Interviewer: What is the target?

Designer: A MarR family transcriptional regulator from Actinomycetes, possibly just one domain of it. The binder is a nanobody. All structures and outcomes here come from prediction, not measurement.

Interviewer: The target sequence is MLAQLGAHAAGRFGERVGALGLAPPDVGLLRMIAMEPGRSQRSLAADLGVVPSRVVALIDNLEQKGFVERRRSVEDRRHHELYVSEGGRRALEGVREVAAAHEDELFAALDEEDRVRLTALLGRIAEQQGLTPGVHPGYRNLPKRAGGRPN

The starting nanobody is QVQLQESGGGSVQAGGSLKLSCAASGRTFSRAGLGWFRQAPGQDREFVATITPDGVTIYADSVKGRFTISRDNAKNTGYLQMNSLKPEDTAVYYCAAKEYSRGRGGTLTDYWGQGTQVTVSS

The predicted pose of the binder on its target:
């Protein structure tokens, strides 16, 4: 039951954000940059537990789509600081709206009390299993660095 | 083979209106986002608007309030109503469909039309 429901939910989410021009991993990446504007690609790779070259490719794709901007660091011109563009901000607003619709569809059989309880229980299970909070499942297929992130 | 066909382009005076259509063939795009982009000579392609199957709409700031995107899933067709047109809206307008396919690893695919010219004269 859980595996079947999870696969269905992930597929429906992917379809909804895909309609905005985003793959599921793109959403997570945009959110991470929006939460810490000006962060480096290396810091992002560390948080995701993937090799830096993979993050560079993902950021290239987002930049080409017009969702992310690279700006040279004032402190070290060999490094780039990442910012969400105007287009990326609009895309994230769209993601919030489709995510709300996605949640309402999946949990239509549950009232608010049950939804809150379910979210808390799933959060506890995810923590025990060592899953990174807020990281979309699509990142599971990305290469990870030796030593990984603490969690 | 999936194809997108734009229509409804043309010439109009400033302040006028045009309605673009984008018909998809080859298969139904009921779960795809439909959108419009435009490109003036010597400029980069610019986002105009998108609409999801759920009816979520996003507009570029330059067209908000003047352009309205819509879709008819039964006809597999998207529309862009362009009102209060300005000379700076002159461009080739491209329809796009964006779809994420489930399966092994998942895939985001972009489909593009050939473009239709819109010219707004002073």

Where is the site?

Designer: On a mostly helical surface. Numbering sequentially along each chain, without an antibody scheme, the nanobody initially covers the target's Gly11 to Pro24, plus Arg90, Glu97 and Val98.

Interviewer: The first variant has D54E and I58L in CDR2. Asp54 forms a salt bridge with target Arg16, and Ile58 rests on target Arg90. Are these mutations likely to hurt the interaction?

Designer: No, they should help. Glu54 keeps the bridge and reaches target Ala101, while Leu58 adds target Leu20. Extra nonpolar contact may explain the gain, though neither mutation can take sole credit. This becomes the working design.

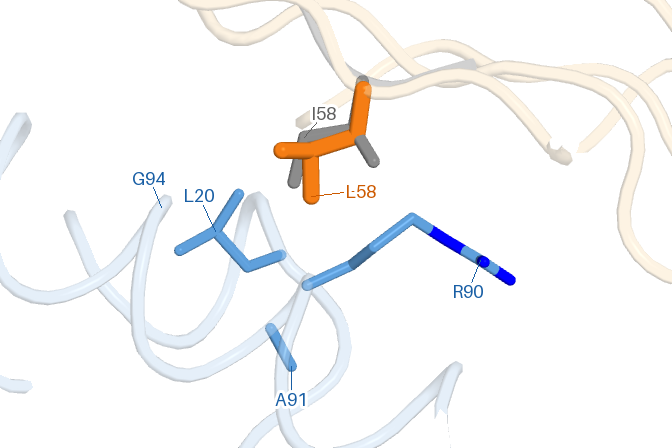
I58L near target Leu20 and Arg90, with the old side chain gray, the new one orange and target residues blue. Each close-up shows one of several predicted models, with close polar atoms joined by dashes; the text follows the consensus of the predictions, so the two can differ.

Interviewer: In CDR3, Arg102 touches target Gly11 and Arg12 and pairs with Glu15, while Leu108 covers target Gly18, Gly21 and Leu22. Would binding be better or worse after R102P and L108Y?

Designer: Far worse, the prediction says, so both are dropped. No reliable pose emerges. Proline removes a salt bridge and tyrosine may be too bulky, but this variant can't separate those explanations.

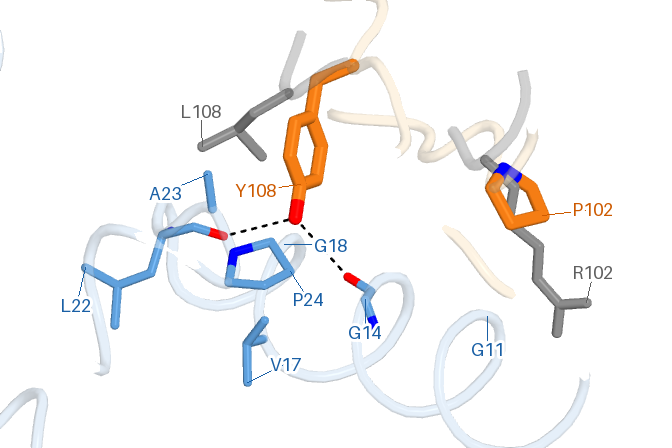
L108Y and R102P near target Gly11, Gly18 and Leu22.

Interviewer: Does R102P with K98F enhance binding? The nanobody's Lys98, also in CDR3, lies against target Gly21.

Designer: Yes, it is predicted to, and both are kept. Phe98 touches target Gly21 and Lys65, perhaps benefiting from no longer bringing a positive charge near that lysine. Pro102 makes little contact. The pose shifts: framework Phe37, Phe47 and Asp61 engage target Lys65, Phe67 and Glu86 respectively, while Glu54 loses its bridge. Since proline is tolerated here, Tyr108 looks the likelier cause of the previous loss.

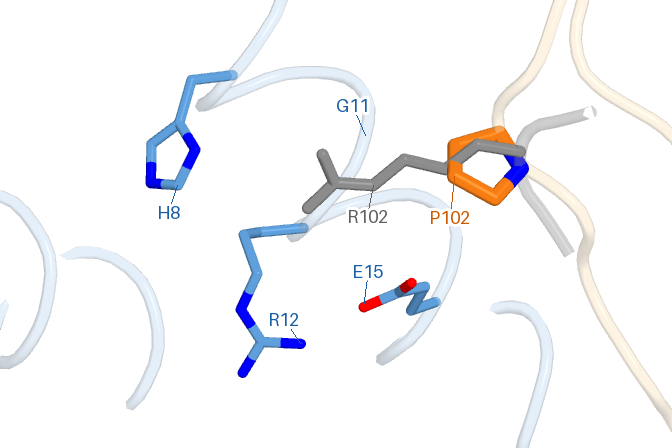
R102P near target Gly11, Arg12 and Glu15.

Interviewer: CDR3's Gly106 grazes target Pro143. Asp110 hydrogen-bonds to target Asn61 and forms a salt bridge with Lys65. Are G106L and D110N likely to hurt?

Designer: Yes, the predicted loss is large, and neither stays. Leu106 finds no stable contact. Asn110 hydrogen-bonds to both partners but lacks the charge for a bridge. That could be the cost, as could losing glycine's flexibility in the loop.

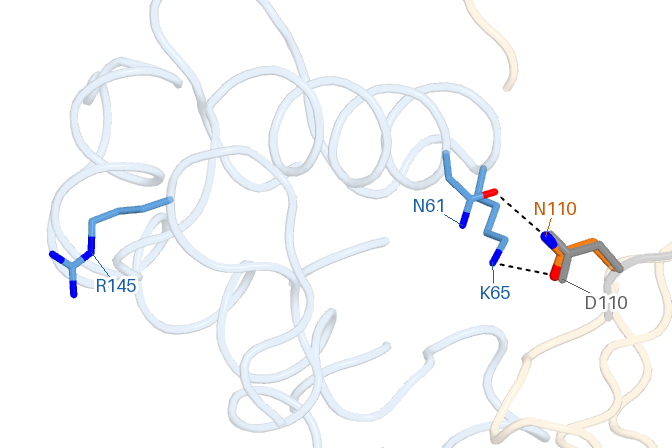
D110N near target Asn61 and Lys65.

Interviewer: Gly33 in CDR1 brushes target Ala19, and Tyr100 in CDR3 lies across target Gly14, Glu15 and Pro24. Better or worse after G33F and Y100H?

Designer: Much worse in the model, with no dependable pose, so the working design stands. Phenylalanine may not fit where glycine sits, and histidine offers a smaller, more polar ring to lay against the helix.

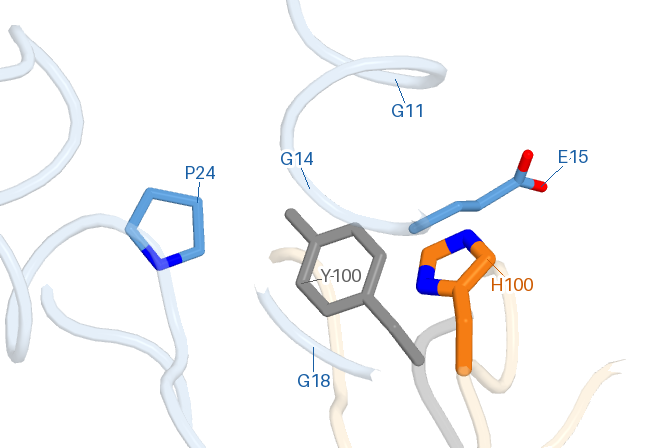
Y100H near target Gly14, Glu15 and Pro24.

Interviewer: Does the T52S, V56F variant enhance binding? In CDR2, Thr52 contacts target Ala19 and Leu20, while Val56 only skims target Glu97 and Val98.

Designer: Yes, binding is expected to improve, and both carry forward. Ser52 hardly meets Ala19, but Phe56 spreads over target Leu20, Gly94, Glu97 and Val98. The ring plausibly fills a space valine cannot, perhaps with serine making room. Framework Arg45 and Trp112 also gain contact with target Gln64.

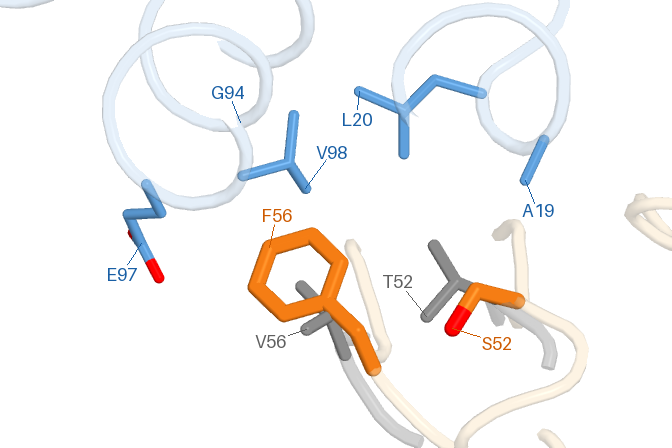
V56F and T52S near target Ala19, Leu20, Gly94 and Val98.

Interviewer: CDR2's Thr50 sits on target Leu20, and Leu108 now covers target Gly18, Gly21, Leu22 and Ala23. Are T50S and L108S likely to hurt?

Designer: Yes, severely, by prediction, so both are discarded. Ser50 scarcely reaches Leu20, and Ser108 keeps only a faint touch on Ala23. Both give up nonpolar packing. Target glycines leave their backbone exposed, and leucine probably covers it in a way serine can't.

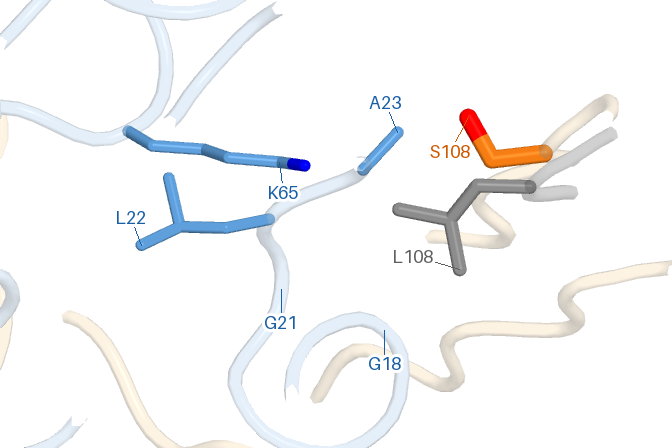
L108S near target Gly18, Gly21, Leu22 and Ala23.

Interviewer: From the same Leu108, and Ser52 with its light touch on target Ala19, would S52A and L108Q bind better or worse?

Designer: Worse, according to the prediction, and neither is kept. Ala52 behaves much like serine. Gln108 hydrogen-bonds to the backbone of target Gly18 but loses leucine's packing, which suggests one polar bond is a poor trade for that coverage.

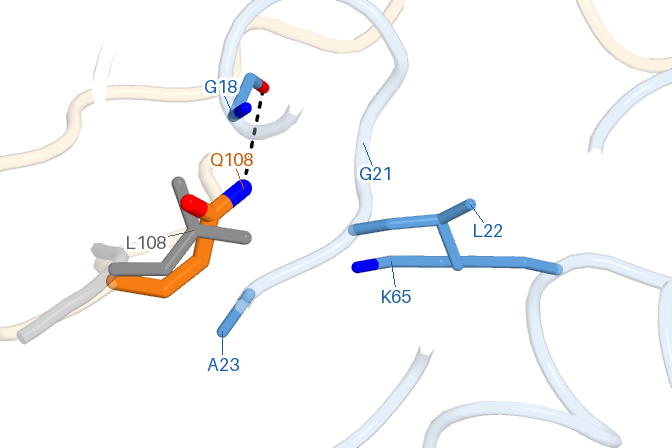
L108Q near target Gly18, Gly21 and Leu22.

Interviewer: Do S52W and F56T enhance binding? They replace that lightly engaged serine and the ring lying on target Leu20, Gly94, Glu97 and Val98.

Designer: No, they reduce predicted binding and are set aside. Trp52 contacts target Ala19, Leu20 and Val98 and hydrogen-bonds to the backbone of Arg16, but Thr56 has no lasting contact. A ring at 52 apparently doesn't make up for losing the one at 56.

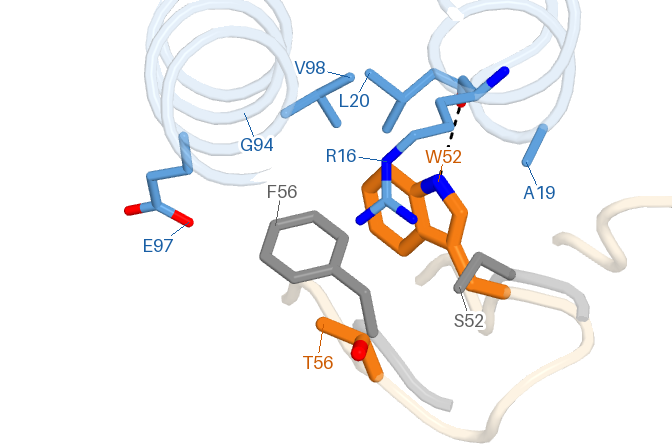
S52W and F56T near target Arg16, Leu20 and Val98.

Interviewer: Is F56R with D110Q likely to hurt? Phe56 holds that same patch, and Asp110 holds target Asn61 and Lys65.

Designer: Yes, it likely does, so the working design is unchanged. Arg56 just grazes target Val98 and Ala101, forming no bridge with nearby Glu97. Gln110 hydrogen-bonds to both of aspartate's partners, without the charge. Lost ring packing and the lost salt bridge may both contribute.

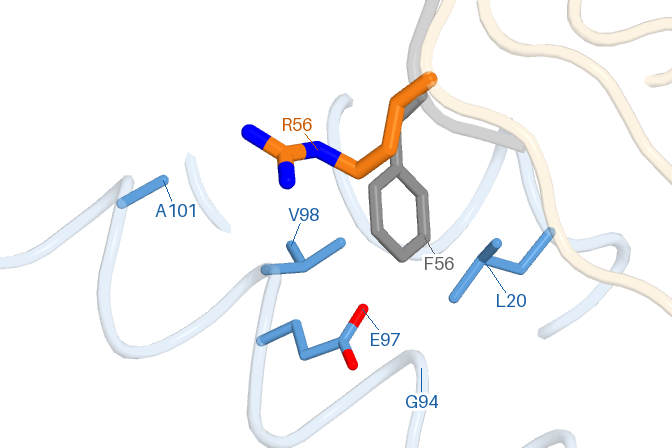
F56R near target Glu97, Val98 and Ala101.

Interviewer: And F56R with F98L, better or worse? The nanobody's Phe98 currently touches target Leu20, Gly21 and Lys65.

Designer: Predicted to be far worse, and not adopted. The model can't place the binder with confidence. Both rings that contact target Leu20 are gone, which may leave too little to anchor it.

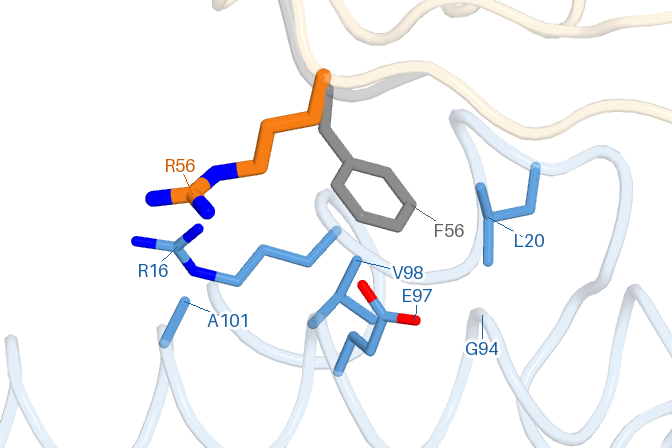
F56R near target Leu20, Gly94 and Val98.

Interviewer: Arg31 in CDR1 pairs with target Glu15 but also sits near the positive Arg12. Thr50 rests on target Leu20. Do R31G and T50I enhance binding?

Designer: No, predicted binding is about the same, so they aren't taken up. Gly31 makes no steady contact, and Ile50 still meets Leu20. Arginine's attraction and repulsion may roughly cancel, or the two mutations may offset each other.

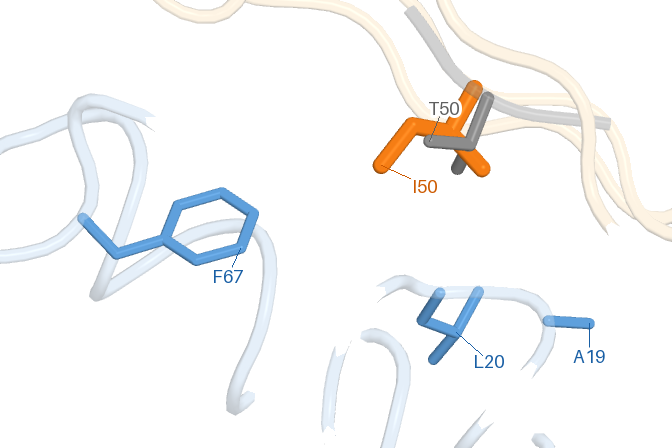
T50I near target Ala19, Leu20 and Phe67.

Interviewer: In CDR2, Leu58 lies on target Arg90 and Gly94, and Tyr59 brushes Arg90. Are L58M and Y59L likely to hurt?

Designer: No, the interaction probably stays the same, and so does the working design. Met58 touches target Leu20, Arg90 and Ala91, and the Leu59 backbone hydrogen-bonds to Arg90. But the nanobody's Asp61 loses its bridge to Arg90, and Phe56 slips off Gly94, so gains and losses seem to balance.

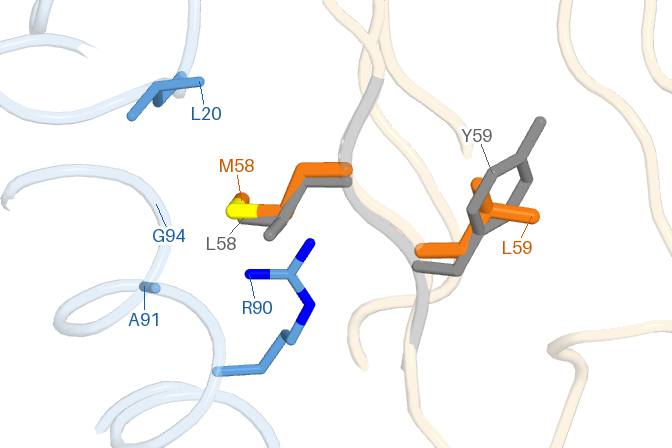
L58M and Y59L near target Leu20, Arg90 and Ala91.

Interviewer: Would binding be better or worse after L108N and D110N? Leu108 still spans target Gly18 and Gly21 to Ala23, and Asp110 still pairs with target Lys65.

Designer: Far worse is the prediction, with no credible pose, and both are dropped. Nonpolar coverage and a negative charge disappear together. That fits the earlier losses involving each position, without showing which matters more.

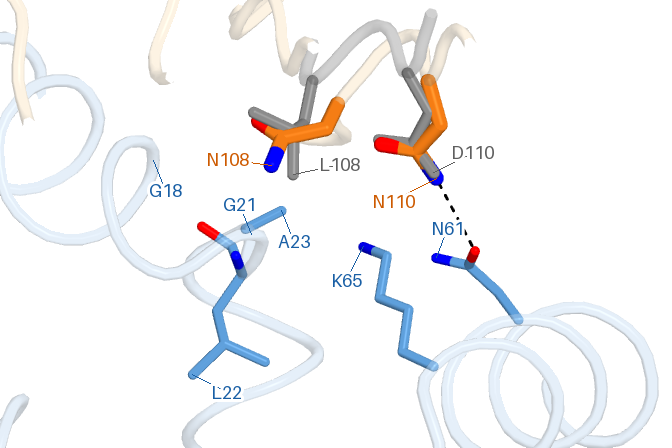
L108N and D110N near target Gly18, Leu22, Asn61 and Lys65.

Interviewer: Do S52T and L58R enhance binding? Ser52 skims target Ala19, and Leu58 contacts target Arg90 and Gly94.

Designer: No, they sharply reduce predicted binding and aren't kept. The pose is too uncertain to read contacts from. Earlier working designs have Thr52, so suspicion falls on Arg58, which would put a positive charge beside target Arg90. Threonine could also crowd Phe56.

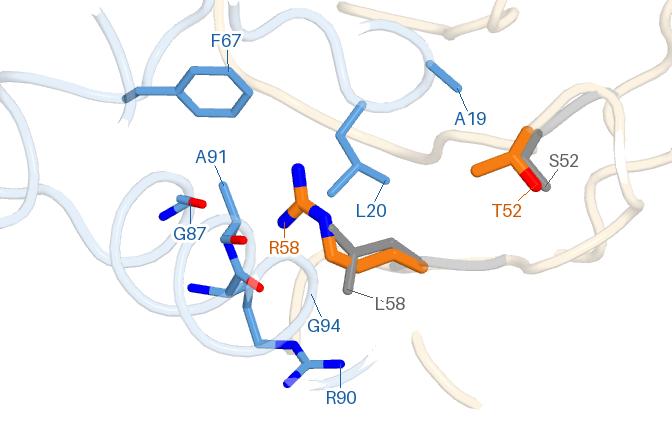
L58R and S52T near target Ala19, Arg90 and Gly94.

Interviewer: CDR2's Pro53 lightly touches target Ala19, and Phe98 meets target Leu20, Gly21 and Lys65. Are P53I and F98Y likely to hurt?

Designer: Yes, greatly, in the model, so neither stays. Ile53 has no consistent contact. Tyr98 keeps Leu20 and Gly21 but loses Lys65, and the framework comes away from target Gln64. The added hydroxyl may fit poorly, or removing proline may loosen CDR2.

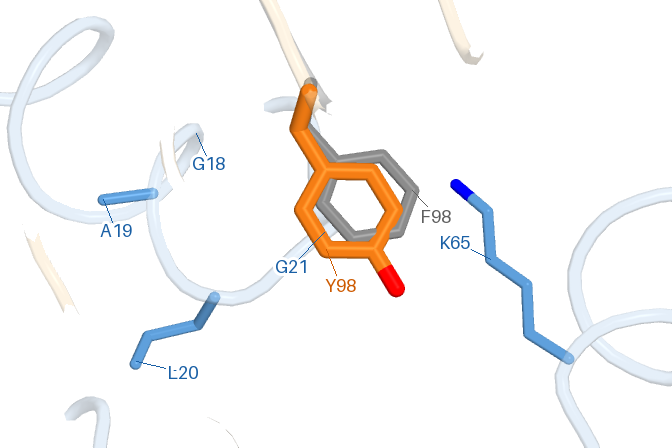
F98Y near target Leu20, Gly21 and Lys65.

Interviewer: Which design comes out best overall?

Designer: The one carrying T52S, D54E, V56F, I58L, K98F and R102P. It has a confidently modelled interface and is predicted to bind far better than the start.

Its sequence is QVQLQESGGGSVQAGGSLKLSCAASGRTFSRAGLGWFRQAPGQDREFVATISPEGFTLYADSVKGRFTISRDNAKNTGYLQMNSLKPEDTAVYYCAAFEYSPGRGGTLTDYWGQGTQVTVSS

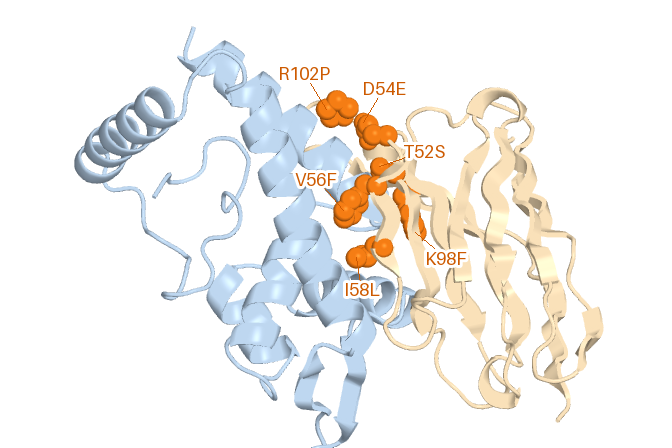
The final complex, with the target pale blue, the nanobody pale orange and side chains that differ from the start as orange spheres.

Interviewer: So what does this target want from a binder?

Designer: The predictions favor nonpolar coverage around target Leu20 and Gly21. On the nanobody, that means phenylalanine at 56 and 98, and leucine at 108 over the target's exposed glycines. Position 58 suits leucine or methionine, and 50 threonine or isoleucine. They also favor keeping Tyr100 against the helix and Asp110 paired with target Lys65, while framework Phe37, Phe47 and Trp112 cover the target's Gln64, Lys65 and Phe67. The arginines at 31 and 102 appear dispensable.

Because the mutations come in pairs, each preference is an inference. Still, the predictions argue against polar residues or tyrosine at 108, giving up the ring at 56, neutralizing 110, and placing a positive charge at 58 next to target Arg90.